The target was a bacterial BsuBI/PstI restriction endonuclease domain-containing protein.

Target sequence: MPDIVIYDSYKEWLFLIEVVTSHGPVSPKRVIELEDFTKECKAGKVYVTAFPDKTEFKKHVADIAWETEVWIAENPDHMIHFNGDRFIGPRN

Starting nanobody, numbered sequentially along the chain: EVQLVESGGGTVQPGGSLRLSCEVSGTGIIIIELGWDRQAPGKQRELVATIDSDGKLEYADSVKGRFAISRDKDKNTVYLEMNNLKPEDTAVYYCDVIWRYETLDIETYSWGQGTQVTVSS

Predicted structure:
Amino acid sequence: MPDIVIYDSYKEWLFLIEVVTSHGPVSPKRVIELEDFTKECKAGKVYVTAFPDKTEFKKHVADIAWETEVWIAENPDHMIHFNGDRFIGPRN
Amino acid sequence: EVQLVESGGGTVQPGGSLRLSCEVSGTGIIIIELGWDRQAPGKQRELVATIDSDGKLEYADSVKGRFAISRDKDKNTVYLEMNNLKPEDTAVYYCDVIWRYETLDIETYSWGQGTQVTVSS
């Protein structure tokens, strides 16, 4: 179960957010689990790893799945696309 | 898309110095922040230093006073000058960047392959 689930009904996007205090980031293994968790949902999916600050983010960069998003509480107005071709929208 | 090419790593004795360089290239991109991380064998990757587009600097406590980050705006090159090196500074050093395309409002994080720094007695 992800830590936070938010649905944007206008965009039909489901945000699945993992807070990195006790569960680790959205890793490639975690992506597989989240895909299974959401397999009956037709909304687009956005997987997010949330960190308190940049220092904590940097500790985990090797563990975060590519093509997922990063949110840092220290810089709350920004979401960072993590190492991929481009952000083109939610996952199907 | 960006490419990052690190150089300047090597082996030095304790108390020695090295200067790392990273050239960041890409078409139609804007650089938001540049930096260096490191990862020693068996340890977590850690932030070493960052420099943002306004010239604001950030350093890990373990390197303050010994390391200096700087940027050449004309070449999109970031440097890490490492002085008074210690065995505990031995790690692979990664250049990283937060960037976006000029035409998009989406920030992206990328990092390079890394360059090895070894401090041995």

All structures and binding effects described here were predicted by computation, and none was measured experimentally.

Given I106Q and Y109F, the first variant was expected to bind better than the starting design. Phe109 kept the tyrosine's contacts with target Phe57, Val61 and Phe82 and its backbone hydrogen bonds to His81 and Asn83, and also reached Lys58. Gln106 lay against target His81, whereas the isoleucine had met Phe87. Shedding the hydroxyl may have suited the largely nonpolar patch around 109, though neither edit was tested alone. Although binder Asp37 lost its salt bridge to target Lys58, this variant became the incumbent.

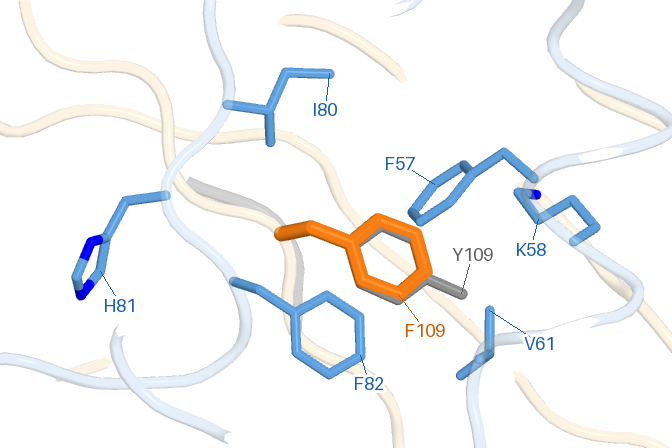
Y109F beside target Phe57, Lys58, Val61 and Phe82, with the old side chain gray, the new one orange and target residues blue. These views use one predicted model apiece and draw its polar contacts as dashes; only those that persist from model to model count as bonds in the text.

D96R and Q106L were tried next, and predicted binding dropped sharply. The variant could not be placed reliably on the target. Binder Asp96 had formed a salt bridge with target Lys58, so arginine probably turned attraction into repulsion, while leucine removed the amide beside target His81.

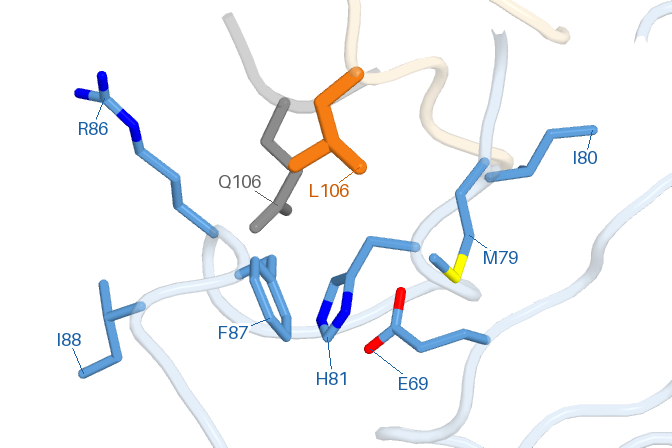
Q106L near target His81, Arg86 and Phe87.

D96Y with Q106F was predicted, relative to the incumbent, to be very detrimental to binding. No dependable complex emerged. Tyrosine brought no positive charge toward target Lys58, which suggested that losing the acid could be costly in itself, although either new ring might also have been too bulky.

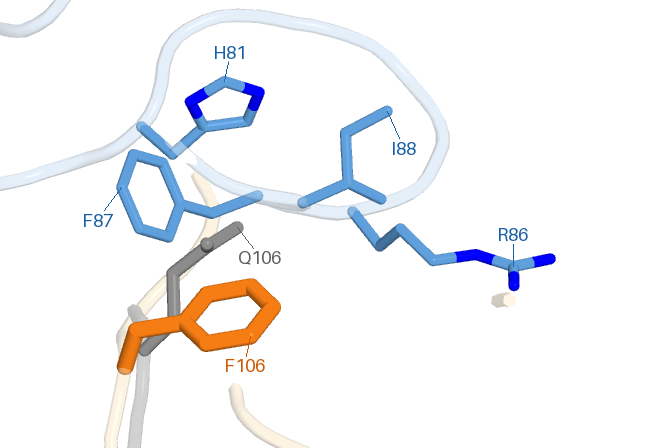
Q106F near target His81, Arg86, Phe87 and Ile88.

In the E107D, F109Y and S110D variant, modelled binding was weaker than in the incumbent. The shorter Asp107 lost the glutamate's hydrogen bond to target His78 and rested against Ile80 instead. Tyr109 gave up the contact with target Lys58 and the backbone bond to Asn83, while Asp110, like the serine, only grazed Asn83. Binder Asp37 recovered its salt bridge, evidently without compensating.

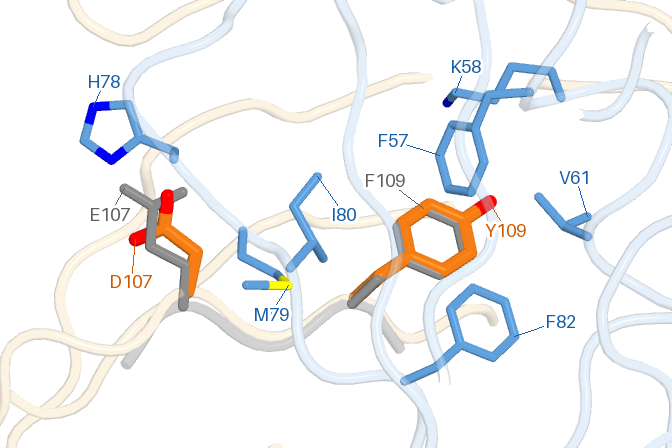
F109Y and E107D with target Phe57, Val61, His78 and Ile80.

Given E107V and F109L, the variant was expected to fall far short of the incumbent in binding, and its position on the target was uncertain. Valine could not supply the glutamate's side-chain hydrogen bond to target His78, and leucine offered less surface than a phenyl ring to Phe57, Val61 and Phe82. Either loss could have mattered.

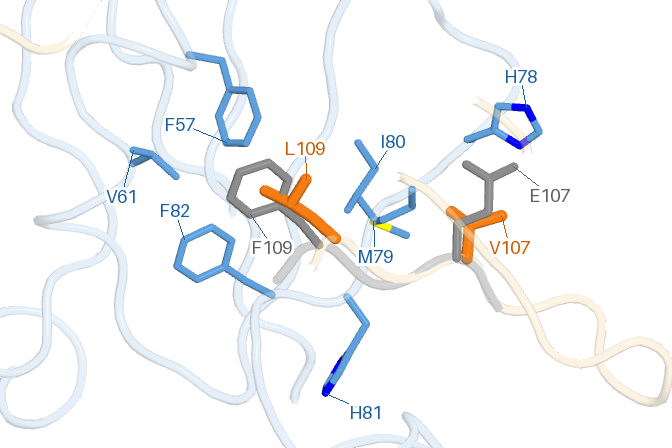
F109L and E107V with target Phe57, Val61, His78 and Phe82.

When I98A, E107S and F109H were tried, computed binding fell steeply, with no well-defined arrangement to inspect. Binder Ile98 had only brushed target Ile80. The likelier costs were a serine too short to reach target His78 and a polar imidazole facing the hydrophobic patch at Phe57 and Phe82.

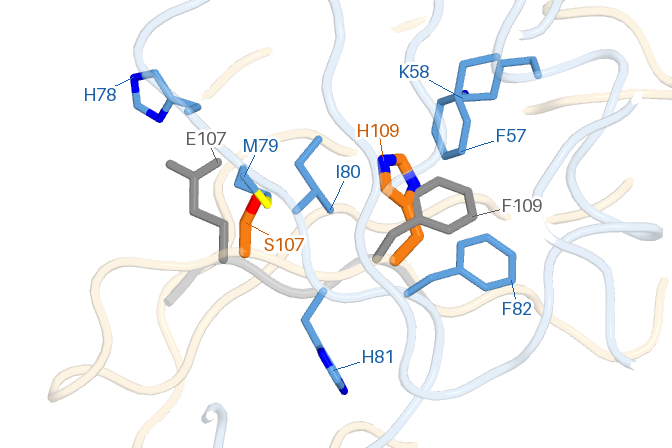
F109H and E107S, with the variant laid onto the earlier design's pose, near target Phe57, His78 and Phe82.

D96N with F109W was expected to be very harmful to binding compared with the incumbent. Asparagine kept the aspartate's shape but lacked the charge that had paired with target Lys58, and tryptophan may have been too large for the space by Phe57 and Val61. Without a trustworthy complex, both remained inferences.

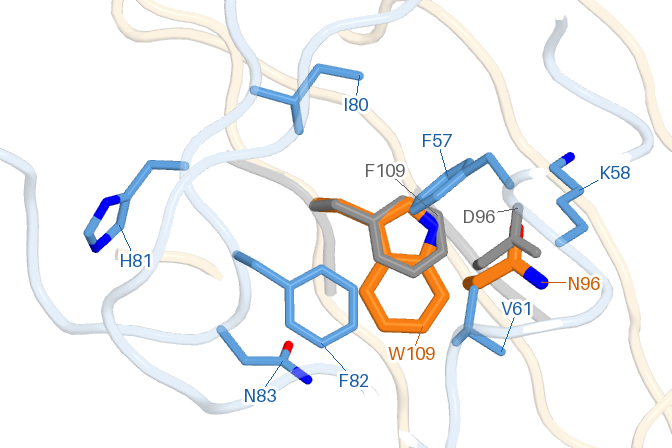
F109W and D96N with target Phe57, Lys58, Val61 and Phe82.

In the E58Y, Y101F and F109W variant, predicted binding was far weaker than in the incumbent, and its placement was unresolved. Binder Asp96 was intact this time, but binder Glu58 had been replaced, removing an acid paired with target Lys54. Tyr101 had made only glancing contact with target Asp85, so suspicion fell mainly on the lost charge and the bulky indole.

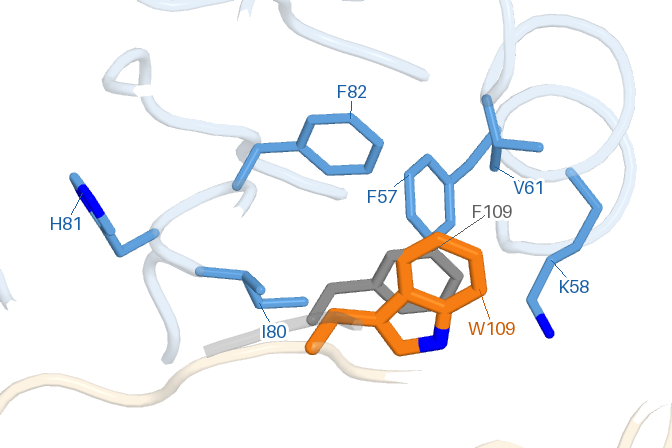
F109W among target Phe57, Lys58, Val61 and Phe82.

Given T50F, D96N and T108L, the variant was expected to bind much less well than the incumbent. It found no convincing orientation. Binder Thr50 had hydrogen-bonded to target Lys54, Asp96 had paired with target Lys58, and Thr108 had rested on target His81. Depriving both lysines of a polar or charged partner at once was a plausible cause.

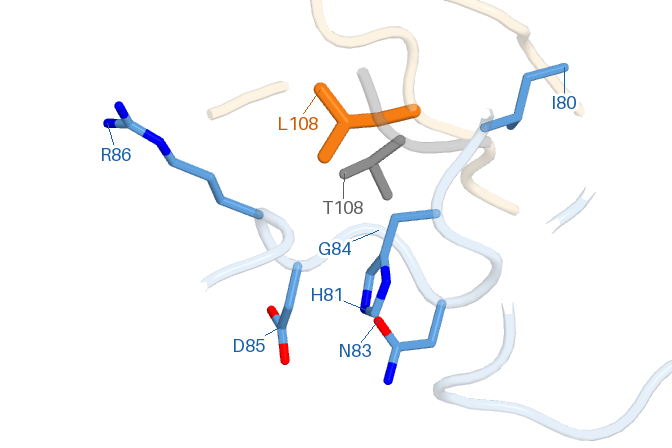
T108L near target His81, Asn83 and Asp85.

I98L and F109L were tried together, and modelled binding dropped heavily. Here the complex could be read: Leu109 kept the contacts with target Phe57, Lys58 and Phe82, but no longer reached Val61 and lost both backbone bonds, to His81 and Asn83. Leu98 sat more closely against target Ile80, and binder Asp37 regained its salt bridge. The phenyl ring may therefore have both filled the patch and held the binder's backbone in register with the target strand.

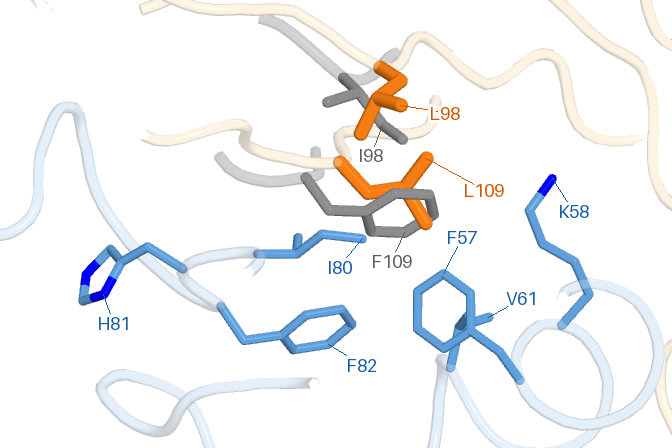
F109L and I98L with target Phe57, Val61, Ile80 and Phe82.

The combination of E33Q, D96E and Y101S was predicted, against the incumbent, to be strongly detrimental to binding, and it left no reliable structure. Glutamine neutralized the binder's Glu33, a salt-bridge partner of target Lys54. Glu96 kept its charge, but the extra methylene may have misplaced it relative to target Lys58. Serine replaced a ring that had scarcely met target Asp85.

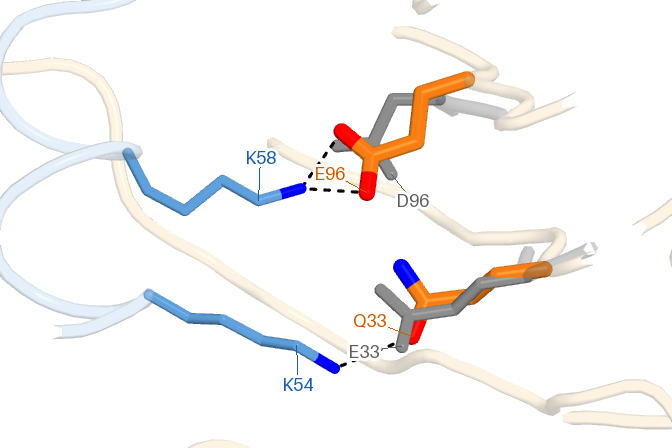
E33Q and D96E with target Lys54 and Lys58.

In the L104V and E107W variant, computed binding was stronger than in the incumbent. Trp107 preserved the hydrogen bond to target His78 and the backbone bond to His81, while spreading its ring across Asn75, His78 and Ile80. Val104 just grazed target Arg86, where leucine had made no lasting contact. Elsewhere, binder Asp37 rejoined target Lys58 and binder Trp99 met target Asp85, although Gln106 left target His81. The indole's broader footprint was the likelier source of the gain, but the edits were not separated. Both passed into the new incumbent.

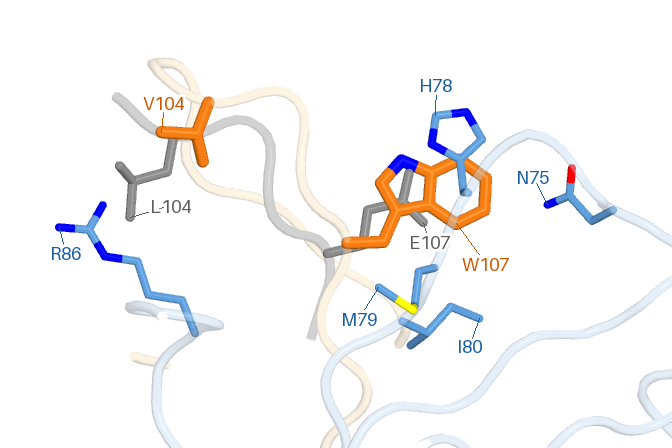
E107W and L104V with target Asn75, His78, Ile80 and Arg86.

Given D54S, V104E and D105P, the variant was expected to surpass the incumbent in binding. Glu104 lay along target Arg86 and formed a salt bridge with it, turning a marginal contact into a charge pair. Pro105 gave up the aspartate's faint contact with target His78, though it may have stiffened the loop, and binder position 54 had no persistent contact before or after. Gln106 lost a contact with target Phe87. The salt bridge was the most visible explanation, though not an isolated one, and all three edits were carried forward.

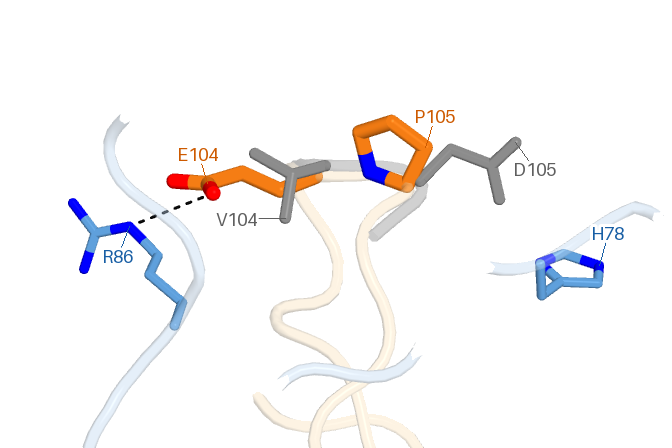
V104E and D105P with target His78 and Arg86.

With D96H and F109L tried on this new incumbent, predicted binding fell a long way. The nanobody had no settled position on the target. Histidine removed a negative charge facing target Lys58, and leucine again took the aromatic ring away from Phe57, Val61 and Phe82, so two neighboring anchors were probably weakened together.

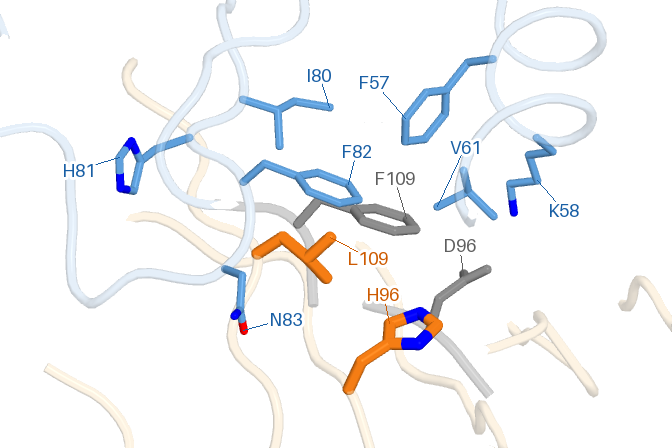
F109L and D96H with target Phe57, Lys58, Val61 and Phe82.

D96N with W107E was modelled as very damaging to binding relative to the incumbent. Asn96 still reached target Lys58, but through a hydrogen bond in place of the salt bridge. Glu107 held on to target His78 and the His81 backbone while giving up Asn75 and Ile80, and binder Leu47 and Thr50 both came away from target Lys54. Glutamate at 107 had served in an earlier incumbent, which hinted that the missing charge at 96 accounted for a good part of the loss.

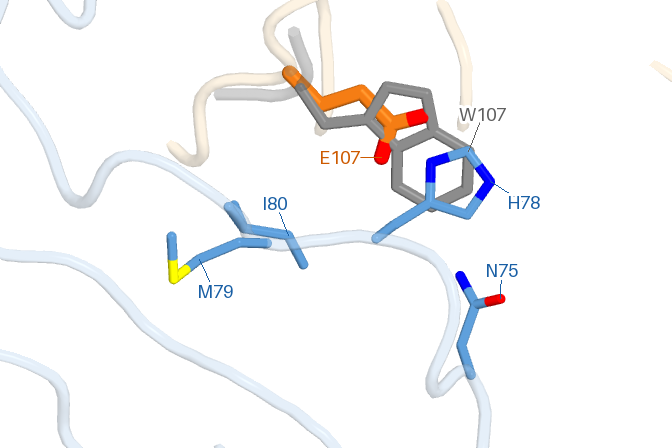
W107E beside target Asn75, His78 and Ile80.

In the D96L and F109Y variant, expected binding was much weaker than in the incumbent, and the geometry of the complex was indeterminate. Leucine could offer neither a charge nor a side-chain hydrogen bond to target Lys58. Tyrosine put a hydroxyl back by the nonpolar patch, but it had allowed a defined complex before, making the edit at 96 the stronger suspect.

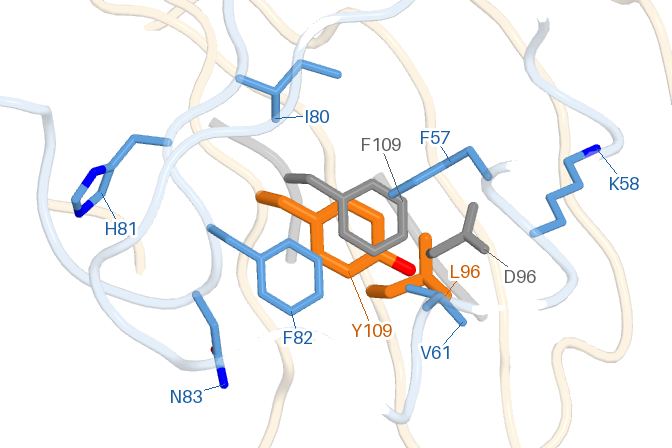
F109Y and D96L with target Phe57, Lys58, Val61 and Phe82.

Given W107I and F109L, the variant was predicted to lag far behind the incumbent in binding, with no credible fit to the target. Both side chains stayed hydrophobic but became smaller and aliphatic. Isoleucine could not reproduce the tryptophan's hydrogen bond to target His78, and leucine at 109 had earlier failed to reach target Val61. Hydrophobicity alone was apparently not enough at this pair of sites.

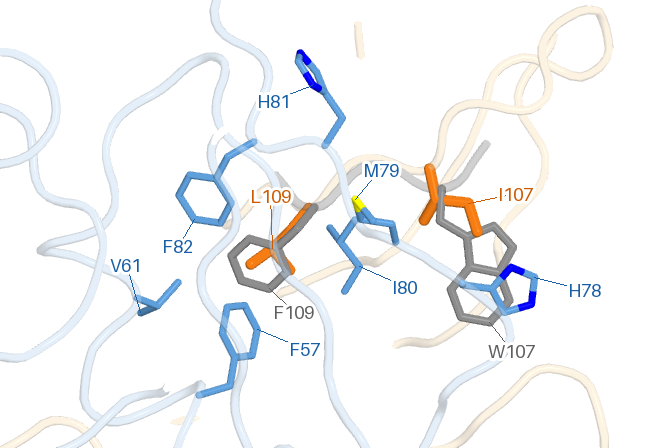
F109L and W107I with target Phe57, Val61, His78 and Ile80.

Y101D and F109M were tried, and computed binding declined steeply. In the incumbent, Tyr101 now hydrogen-bonded to target Asp85 and lay against Asp85 and Arg86; aspartate only skimmed Arg86 and may have been repelled by Asp85. Met109 retained target Phe57 and Lys58 but lost Val61 and Phe82, and one of its backbone bonds slipped from Asn83 to Gly84. A flexible chain seemed a poor substitute for the flat ring, though either edit could have been costly.

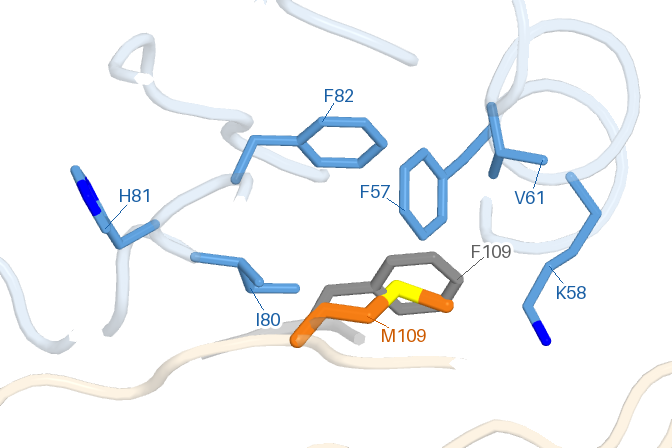
F109M among target Phe57, Lys58, Val61 and Phe82.

W99H, Y101Q and W107S together were expected, relative to the incumbent, to be highly unfavorable for binding. His99 and Gln101 made no sustained contact, where the larger rings had covered target Asp85 and, for Tyr101, Arg86. Ser107 kept only the backbone bond to target His81, leaving Asn75, His78 and Ile80. Removing three large aromatics probably stripped too much contact surface from CDR3, though their shares could not be separated.

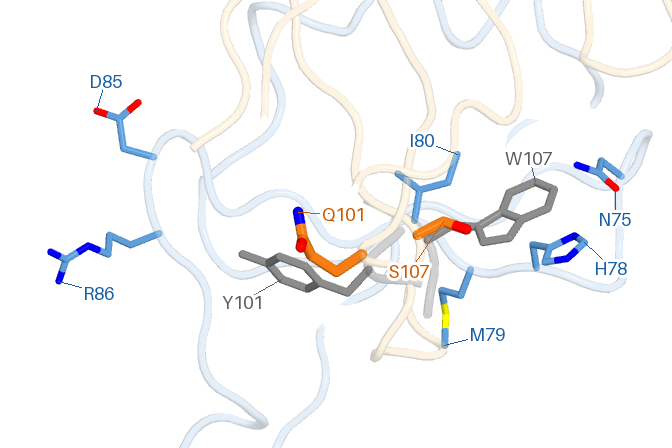
W107S and Y101Q with target His78, Ile80, Asp85 and Arg86.

The best design overall was the incumbent established by D54S, V104E and D105P. Relative to the start it carried D54S, L104E, D105P, I106Q, E107W and Y109F, and it was predicted to bind far better, through a confidently modelled interface.

Final sequence: EVQLVESGGGTVQPGGSLRLSCEVSGTGIIIIELGWDRQAPGKQRELVATIDSSGKLEYADSVKGRFAISRDKDKNTVYLEMNNLKPEDTAVYYCDVIWRYETEPQWTFSWGQGTQVTVSS

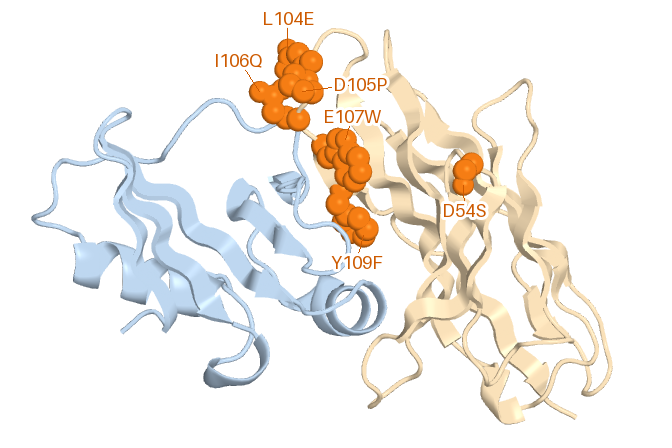
The whole final complex, with the target pale blue, the binder pale orange and the side chains that differ from the start as orange spheres.

The predictions favored a binder whose CDR3 backbone paired with target His81 and Asn83, with an aromatic side chain at each of the two pairing positions. At binder position 109, phenylalanine appeared to suit the patch of target Phe57, Lys58, Val61 and Phe82 best. At 107, tryptophan covered target Asn75, His78 and Ile80 while keeping a hydrogen bond to His78. The target loop at Asp85 and Arg86 was met by the binder's Trp99 and Tyr101 rings and by an acid at 104.

They also favored acids around the target's two helical lysines: binder Glu33 and Glu58, helped by Thr50, for Lys54, and binder Asp37 and Asp96 for Lys58. The framework's Gln44, Arg45, Leu47 and Trp111 added packing along that helical stretch. Every variant that replaced Asp96 fared far worse, even with asparagine or glutamate, although other edits always came with it. With the same caveat, the predictions argued against removing the partners of target Lys54, shrinking the CDR3 aromatics, or giving position 109 a side chain that was aliphatic, more polar or bulkier than phenylalanine.